# Reading a nanobody's grip on the toxin HicA, one swap at a time

Target, toxin HicA from a Microgenomates group bacterium: MTRLPSLKPRQILKILKKKGFKEVKQVGSHMHLYHPISRLRTSVPMHNKDLKRKTLASILRQANLRVEELRR

Starting binder, a nanobody: QVQLQESGGGLVQPGGSLRLSCAASGSISSLYLTGWYRQDPGKGRELVALIYSGGSTNYAGSVKGRFTISRDNAKNTVYLEMSSLKPEDTAVYYCNAYYVDDDGYYSEFWGQGTQVTVSS

Predicted starting complex, target first:
Amino acid sequence: MTRLPSLKPRQILKILKKKGFKEVKQVGSHMHLYHPISRLRTSVPMHNKDLKRKTLASILRQANLRVEELRR
Amino acid sequence: QVQLQESGGGLVQPGGSLRLSCAASGSISSLYLTGWYRQDPGKGRELVALIYSGGSTNYAGSVKGRFTISRDNAKNTVYLEMSSLKPEDTAVYYCNAYYVDDDGYYSEFWGQGTQVTVSS
Repeated sequence: MTRLPSLKPRQILKILKKKGFKEVKQVGSHMHLYHPISRLRTSVPMHNKDLKRKTLASILRQANLRVEELRR
Repeated sequence: QVQLQESGGGLVQPGGSLRLSCAASGSISSLYLTGWYRQDPGKGRELVALIYSGGSTNYAGSVKGRFTISRDNAKNTVYLEMSSLKPEDTAVYYCNAYYVDDDGYYSEFWGQGTQVTVSS
């Protein structure tokens, strides 16, 4: 098994927006995003530290992102 | 470890149909993403179709409307239904799968490939 890459919240937000997700609202410490075509939803914690790998895995699954898309 | 085994390839005339199967040795319902890639000799593998654990699908533009990916969780098998086949669909077709765990680790699995040849 291989570790997912380390990404900061700003990096995954940029990727999600490039893939067509829109920021909807912030609830607590999380920004919620919605893709208007696929109707997928995900949320991203808003801090300056690397995302926990568990959190990044959840975002991948929720947003239908491939691992290779994290390297762009 | 998950092993993937493709079947269903062969020689077919233009306009014909084939059904590819990808049988998994483990539970396919636990896989995050499964799909099909294809490769010409000396070139990289190109995406054909994906199916996600939630059932969403994605297709390469060159196969949209002609190919259909589906999943049978009870049989741990992913299918690629190919119709209106063209000579440019000739390639080795590979099954691919990803597993992503809750701790942020991933594993990628590939089958050995099955040849599809479309010629008159």

HicA is the toxin half of a bacterial toxin–antitoxin pair. Every structure and every verdict on binding here comes out of computation; nothing has been measured at the bench. Residues are numbered straight along each chain, so the nanobody's numbers won't match standard antibody schemes.

The site on the target combines its first few residues (M1 to L4), a helical face carrying R53, K54, A57, L60 and R61, and the stretch from N64 to E68, with S38 and L40 at one edge. It is rich in positive charge, has greasy patches between the charges, and holds one notable acid, E68. The binder meets it mostly with its long third loop, CDR3, where D102 forms a salt bridge with the target's R61. CDR1 and CDR2 cover the N64 to R66 side.

## 1. Y32V/Y52T

Two binder tyrosines change together. Y32, in CDR1, lies against the target's L60 and R61, and its side chain hydrogen-bonds to the backbone of L60 and L65. Y52, in CDR2, rests on N64 and bonds to that residue's backbone. Valine and threonine are both smaller, and neither has a ring.

In which direction does Y32V/Y52T push predicted binding? Downward, plainly, so the starting design remains the current lead. The model doesn't settle on a reliable arrangement for the mutant, so its new contacts can't be read. Valine can't hydrogen-bond through its side chain, which probably hurts at position 32, but the pair doesn't show how much each swap matters.

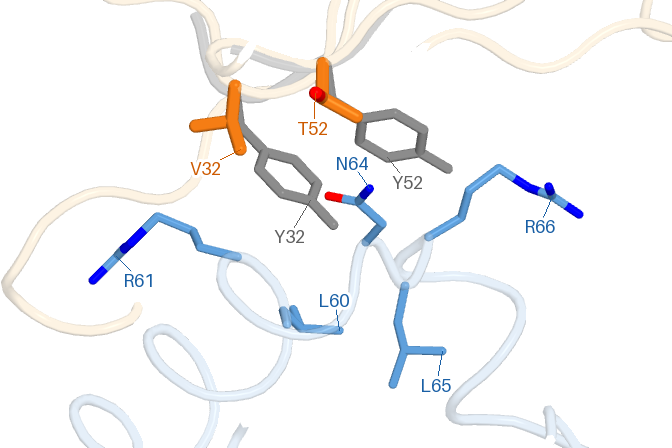
Y32V/Y52T laid onto the earlier pose, with the old side chains in gray, the new ones in orange and the target's L60, R61, N64, L65 and R66 in blue. Here and below, any dashes link polar atoms that lie close in one sampled model; the text follows the consensus of the predictions, so the two can differ.

## 2. Y106R

Y106 sits late in CDR3. Its backbone pairs with the backbone of the target's T2, while its side chain covers T2, R3, L4 and V67 and hydrogen-bonds to R71. The swap puts a long, positively charged arginine there.

True or false: the Y106R mutant is predicted to bind the target less tightly than the current lead does. True, and by a wide margin; the lead stays as it is. No trustworthy pose emerges for R106. A likely reason is that the swap trades an aromatic ring for a positive charge close to the target's own R3 and R71.

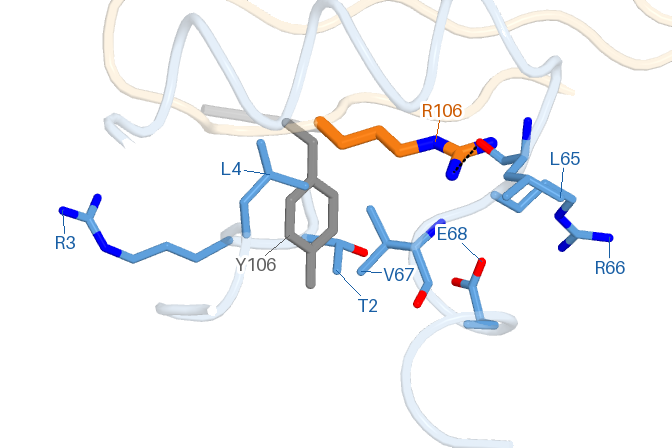
Y106R beside the target's T2, R3, L4, L65, R66, V67 and E68.

## 3. S56H

S56 is a small CDR2 residue at the edge of the interface, with only a slight touch on the target's N64. Histidine is larger, with a ring that can also hydrogen-bond.

Pick the right word for the S56H mutant's predicted binding: stronger or weaker? Stronger, so this mutant becomes the current lead and H56 is carried forward. The new side chain reaches S38 as well as N64, though both contacts are light. The extra reach may help, but such faint contacts explain the gain only in part.

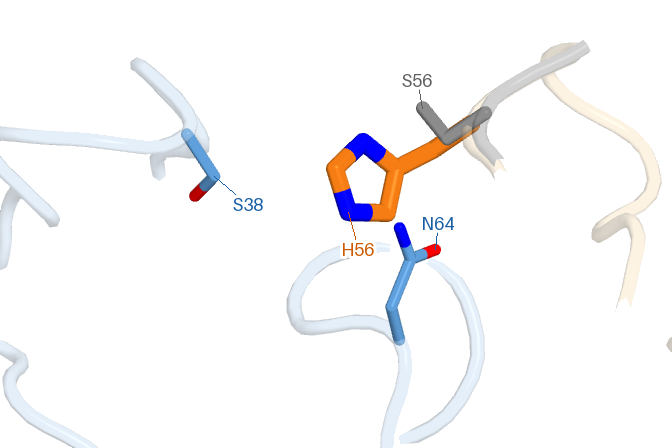
S56H near the target's S38 and N64.

## 4. Y52E/D103S

Y52 returns, still resting on the target's N64 and bonded to its backbone. This time it becomes a negatively charged glutamate. Alongside it, D103 in CDR3, which grazes the target's R53, becomes a neutral serine.

Does the Y52E/D103S mutant retain less predicted affinity for the target than the current lead? Yes, far less, and the lead is unchanged. The model gives no dependable placement for either new residue. Losing an acid near R53 could contribute, since opposite charges attract, but the two swaps can't be separated here.

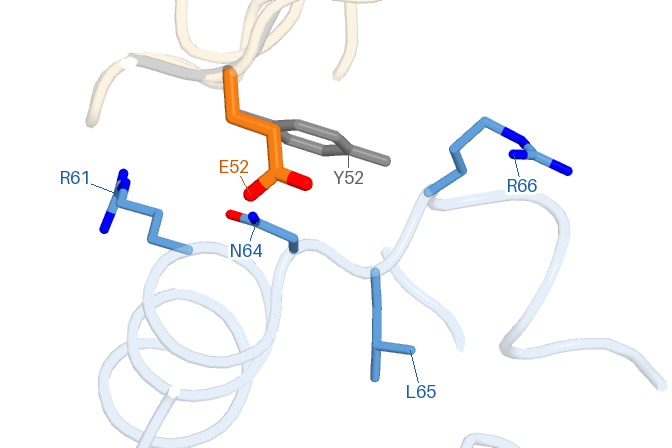
Y52E laid onto the earlier pose, with the target's R61, N64, L65 and R66.

## 5. Y52P/Y98T

Here Y52 becomes proline, a rigid residue with no hydroxyl. Y98, in CDR3, becomes threonine. The tyrosine at 98 covers the target's V67 and hydrogen-bonds to E68.

Would you kindly tell me whether the Y52P/Y98T mutant is a gain or a loss for binding, in your view? Seemingly a loss on the prediction, and a plain one; the lead stands. The whole pose shifts. P52 now lies on the target's Q62, and T98 hydrogen-bonds to R61. The binder's T34, Y37 and L47 pick up R61, N64 and L40, but Y32 loses its contacts with L60 and L65. The new contacts apparently don't make up for the old ones.

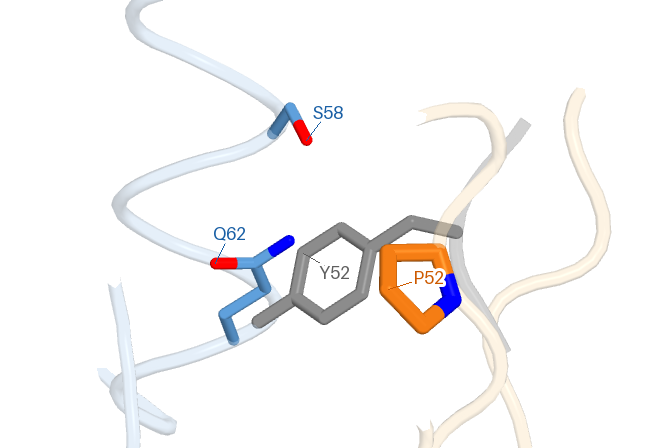
Y52P in its new pose with the old binder laid over it, near the target's S58 and Q62.

## 6. Y99W

Y99, in CDR3, rests on a single target residue, M1. Tryptophan keeps the aromatic character but is bulkier.

Tell me whether Y99W affects how the binder is predicted to hold the target. It seems to: binding weakens, and the current lead is kept. Yet W99 still rests on M1, much as the tyrosine did. The listed contacts don't explain the drop; at most, they suggest that more bulk at this spot buys nothing.

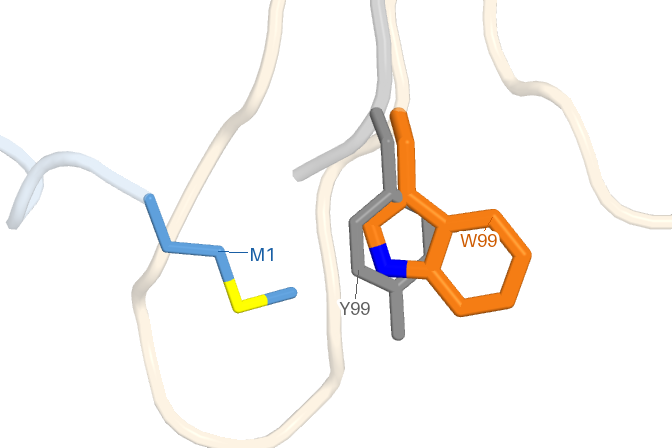
Y99W against the target's M1.

## 7. Y32V/Y98T

This mutant combines two swaps already seen in other company. Y32 gives up its ring and hydroxyl for valine, next to the target's L60, R61 and L65. Y98 becomes threonine, next to V67 and E68.

In which direction does Y32V/Y98T push predicted binding? Downward, and a long way, so the lead doesn't change. The mutant has no pose worth trusting. Both swaps remove an aromatic ring that lies on the target and bonds to it, and losing two such anchors at once is a reasonable explanation, though not a proven one.

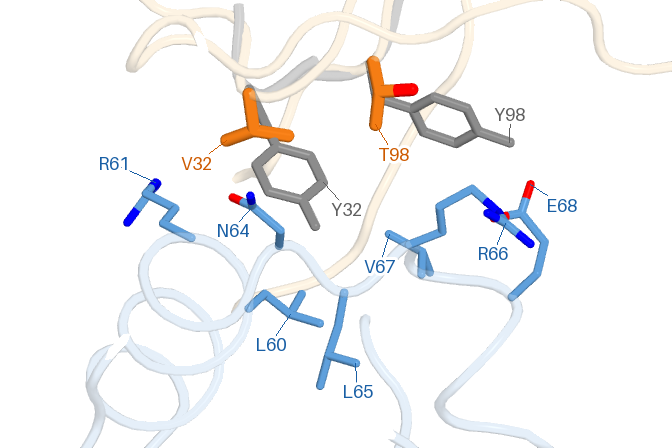
Y32V/Y98T laid onto the earlier pose, with the target's L60, R61, N64, L65, R66, V67 and E68.

## 8. E108K

E108 sits at the end of CDR3, close to the target's E68. Two negative charges side by side should repel. Lysine reverses the binder's charge.

True or false: the E108K mutant is predicted to bind the target less tightly than the current lead does. False; predicted binding is roughly equal, and the lead is left as it was. K108 does form a salt bridge with E68, and the binder's H56 now rests more firmly on S38. Why this tidier picture brings no predicted gain isn't clear from the contacts. One possibility is that a salt bridge exposed to water adds little.

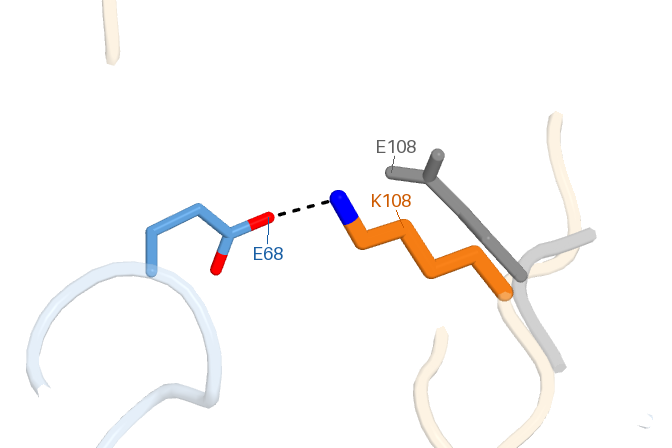
E108K facing the target's E68.

## 9. Y106W

Position 106 again, where the tyrosine covers the target's T2, R3, L4 and V67 and bonds to R71. Unlike arginine, tryptophan is aromatic and uncharged, but it is larger than tyrosine and has no hydroxyl.

Pick the right word for the Y106W mutant's predicted binding: stronger or weaker? Weaker, by a large margin, and the current lead holds. As with arginine, no reliable pose comes back. An aromatic ring alone is apparently not enough here; the added size or the missing hydroxyl may be to blame.

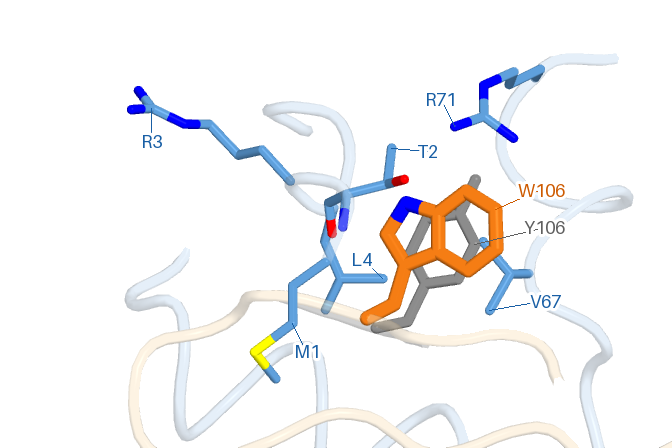
Y106W laid onto the earlier pose, with the target's M1, T2, R3, L4, V67 and R71.

## 10. Y99T/S107G/E108K

Three CDR3 swaps arrive together. Y99, resting on the target's M1, becomes the much smaller threonine. S107, which also brushes M1, becomes glycine. E108, beside the target's E68, becomes lysine once more.

Does the Y99T/S107G/E108K mutant retain less predicted affinity for the target than the current lead? No, it holds more, and it takes over as the current lead with all three swaps. T99 and G107 touch M1 only lightly, K108 forms its salt bridge with E68, and H56 rests on S38. Because E108K alone made little difference, the gain probably depends on Y99T, S107G or the combination. Trimming bulk around M1 may help, but neither swap has been tested alone.

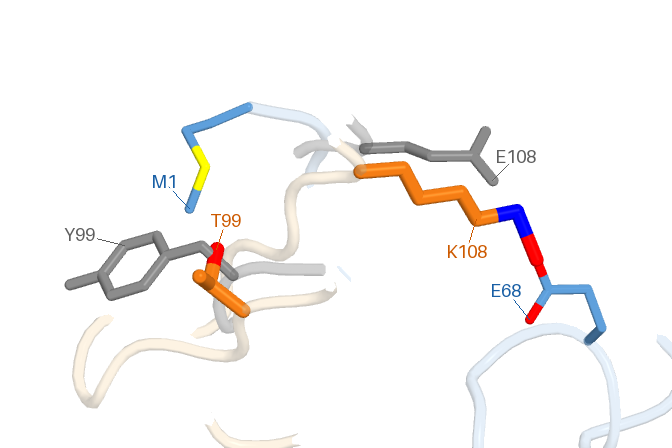
Y99T and E108K near the target's M1 and E68.

## 11. T34L/Y52S

T34, in CDR1, makes no steady contact with the target; leucine makes it larger and greasy. Y52, with its bond to the backbone of the target's N64, becomes small, polar serine.

Would you kindly tell me whether the T34L/Y52S mutant is a gain or a loss for binding, in your view? Seemingly a loss, and a large one by prediction, so the lead stays put. The model can't place either residue with confidence. Nothing in the contacts says which swap does the damage.

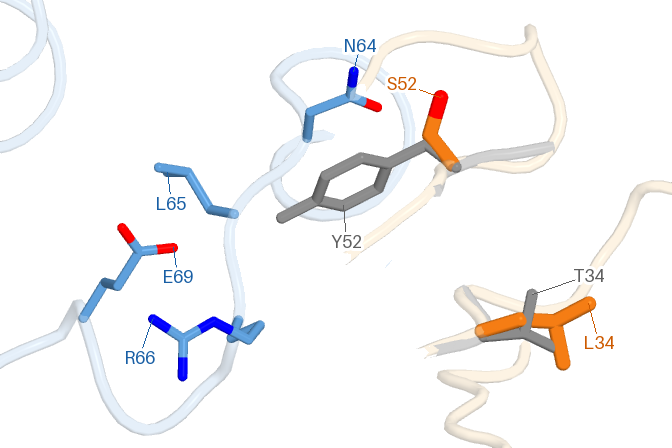
T34L/Y52S laid onto the earlier pose, with the target's N64, L65, R66 and E69.

## 12. Y32R/L33M

Two CDR1 neighbors change. Y32, against the target's L60 and R61, becomes positively charged arginine. L33, which rests on the target's R66, becomes methionine, another greasy residue but a more flexible one.

Tell me whether Y32R/L33M affects how the binder is predicted to hold the target. It seems to: binding weakens severely, and the lead is retained. No firm pose is available. A positive charge beside R61 is the likelier problem, since like charges repel, but L33M isn't cleared.

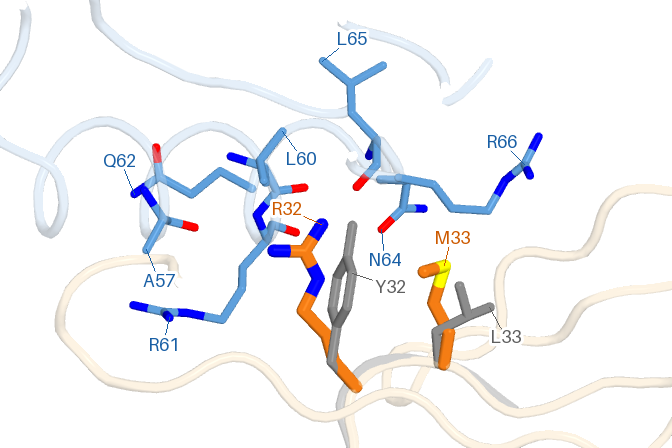
Y32R/L33M laid onto the earlier pose, with the target's A57, L60, R61, Q62, N64, L65 and R66.

## 13. L33S/H56S

L33, on the target's R66, becomes small and polar. H56, which in the current lead rests on S38 and L40 and hydrogen-bonds to the backbone of S38, goes back to the original serine.

In which direction does L33S/H56S push predicted binding? Downward, plainly; the current lead survives with L33 and H56 intact. S33 hardly reaches R66, and S56 gives up S38 and L40 for a hydrogen bond to N64. Y32 gains contacts with N64 and L65, but these evidently don't compensate. Both swaps shrink a side chain that covers the target, which may be the shared fault.

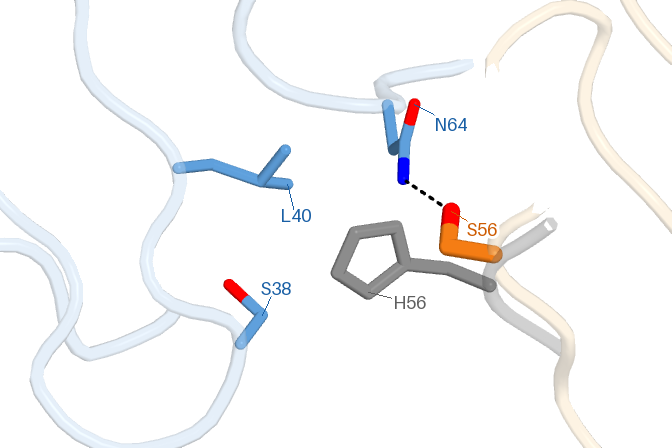
H56S near the target's S38, L40 and N64.

## 14. D101Q

D101, in CDR3, has light contacts with the target's M1, A57 and R61. Glutamine is a little longer and carries no charge.

True or false: the D101Q mutant is predicted to bind the target less tightly than the current lead does. True, by a plain margin, so D101 stays in the lead. Q101 rests more fully on M1, yet that doesn't help. The likely cost is the negative charge, which suits a spot near R61.

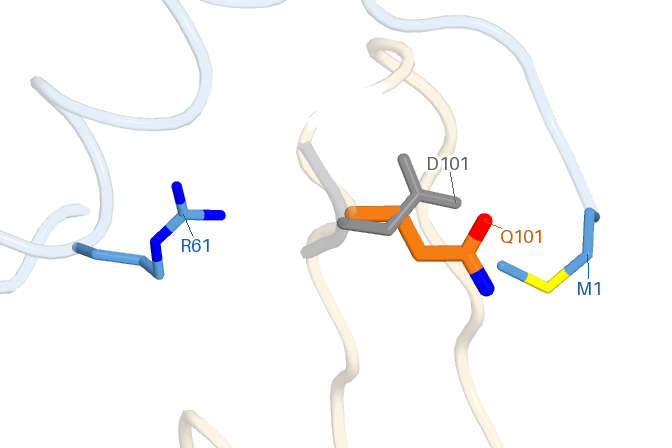
D101Q near the target's M1 and R61.

## 15. S29F/Y52S

S29, in CDR1, has no steady contact with the target and becomes a large, greasy phenylalanine. Y52, bonded to the backbone of the target's N64, becomes serine again, this time with a different partner.

Pick the right word for the S29F/Y52S mutant's predicted binding: stronger or weaker? Stronger, by a large margin, and it becomes the current lead with both swaps. F29 still doesn't touch the target, and S52 only skims N64, while the binder's L33 now rests on N64. A smaller residue at 52 may leave room for that, but the contacts don't account for so large a gain, and the role of F29 remains open.

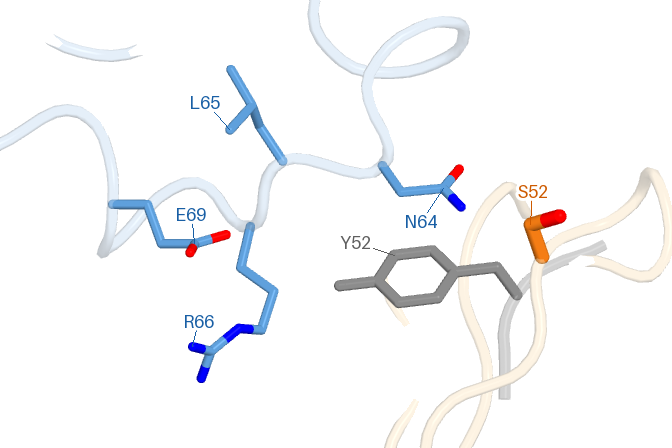
Y52S near the target's N64, L65, R66 and E69.

## 16. Y98D

In the current lead, Y98 lies against the target's R66 and E68 and hydrogen-bonds to E68. Aspartate is small and negatively charged.

Does the Y98D mutant retain less predicted affinity for the target than the current lead? Yes, far less, and Y98 stays. D98 ends up close to E68 with the same charge, and the binder's L50 loses its contact with R66. Repulsion between the two acids, on top of the lost ring, is a likely reason.

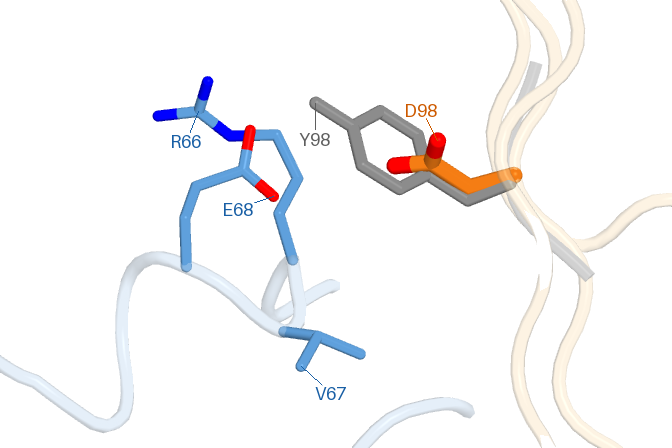
Y98D facing the target's R66, V67 and E68.

## 17. Y32F

This is the gentlest change at position 32. Phenylalanine keeps tyrosine's ring and drops only the hydroxyl. In the current lead, Y32 covers the target's L60 and R61 and hydrogen-bonds to the backbone of L65.

Would you kindly tell me whether the Y32F mutant is a gain or a loss for binding, in your view? Seemingly a loss, plain in the prediction, so the tyrosine is kept. F32 still covers L60 and R61 and also lies against L65, but the hydrogen bond is gone. That missing bond is the natural suspect.

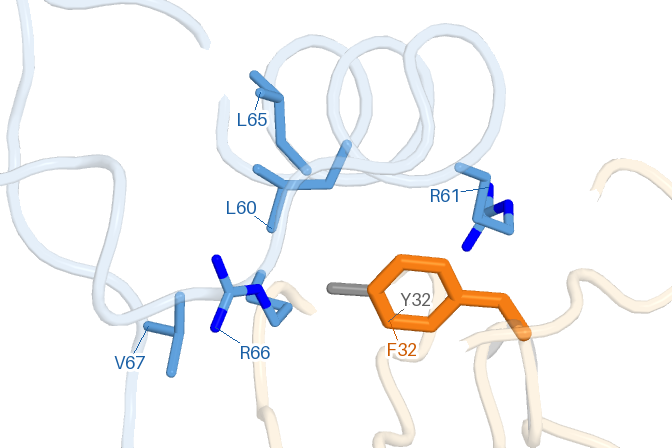
Y32F near the target's L60, R61, L65, R66 and V67.

## 18. G104E

G104, in CDR3, has no side chain. Its backbone pairs with the backbone of the target's L4. Glutamate adds a long, charged side chain.

Tell me whether G104E affects how the binder is predicted to hold the target. It seems to: binding weakens drastically, and the lead keeps its glycine. The model finds no convincing pose. The target's nearby R3 and R53 should welcome a negative charge, so sheer size is the likelier trouble.

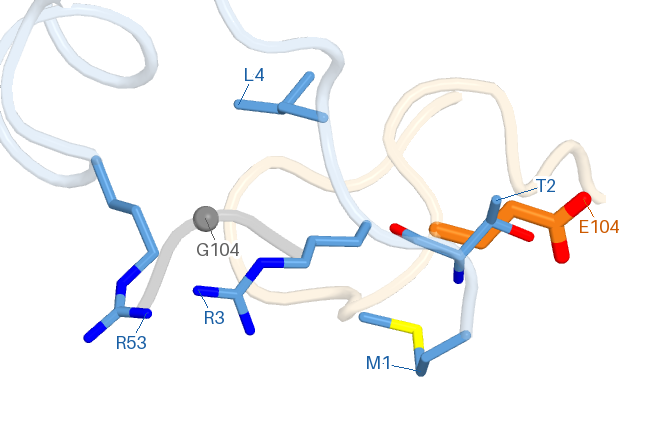
G104E laid onto the earlier pose, with the target's M1, T2, R3, L4 and R53.

## 19. D103N/Y106Q

D103, grazing the target's R53, becomes its uncharged relative asparagine. Y106, paired with T2 and covering R3, L4 and V67, becomes glutamine, which is polar and has no ring.

In which direction does D103N/Y106Q push predicted binding? Downward, steeply, leaving the current lead in place. N103 lightly touches R3 and R53. Q106 keeps its backbone pairing with T2 and its contacts with T2, L4 and V67, but no longer covers R3. Losing the ring is a plausible cause, with the lost charge at 103 as a possible accomplice.

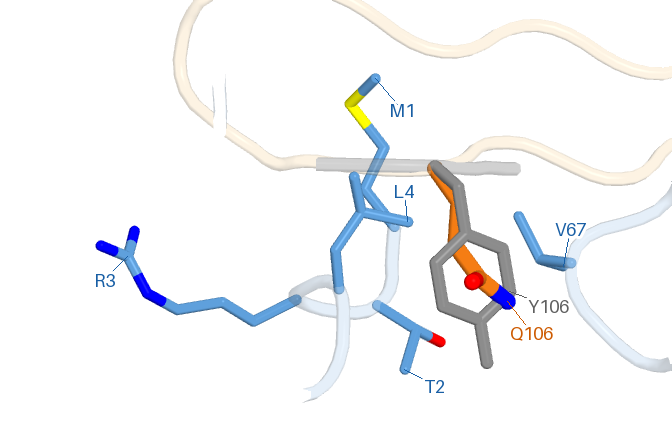
Y106Q near the target's M1, T2, R3, L4 and V67.

## Where the design ends up

The S29F/Y52S mutant is the overall best, predicted to bind far more strongly than the starting design. It carries S29F, Y52S, S56H, Y99T, S107G and E108K.

Final binder: QVQLQESGGGLVQPGGSLRLSCAASGSIFSLYLTGWYRQDPGKGRELVALISSGGHTNYAGSVKGRFTISRDNAKNTVYLEMSSLKPEDTAVYYCNAYTVDDDGYYGKFWGQGTQVTVSS

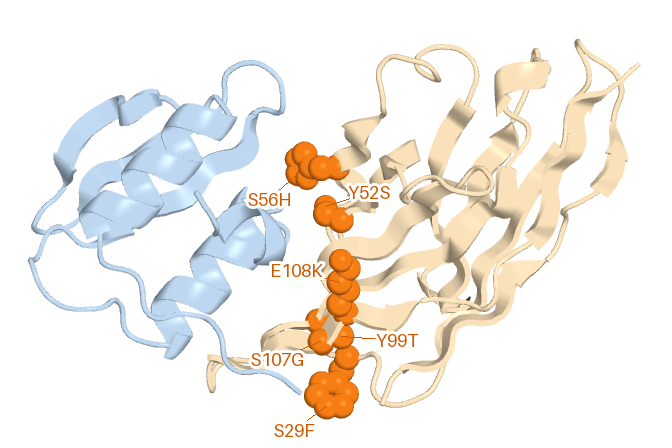
The whole final complex, with the target in pale blue, the binder in pale orange and the side chains that differ from the start as orange spheres.

## What this target wants from a binder

The predictions favor a binder that keeps its tyrosine anchors. Position 106 wants tyrosine itself beside the target's T2, R3, L4 and V67: arginine, tryptophan and glutamine all fare far worse, though glutamine came with D103N. Position 32 wants both the ring and the hydroxyl, since even phenylalanine costs something. Position 98 wants an aromatic residue that can bond to E68, and an acid there is a poor choice.

Charge should complement the target. Acids suit the neighborhood of R53, K54 and R61, where D102 makes its salt bridge and neutralizing D101 hurts. Near E68 the binder should avoid negative charge, although lysine at 108 brings no clear gain by itself. Position 104 favors glycine, so that the backbone can pair with L4 unobstructed.

Other lessons are less certain. Histidine at 56 looks useful for reaching S38 and L40, and a greasy residue at 33 seems sensible. A small residue at 99 looks better than a bulky one, though threonine was never tried alone. Serine at 52 appears in both a far better mutant and a far worse one, so its value depends on its partners; that casts suspicion on T34L and leaves the benefit of S29F unproven. Contacts are a good guide to what to protect at this site, but they don't foresee every gain.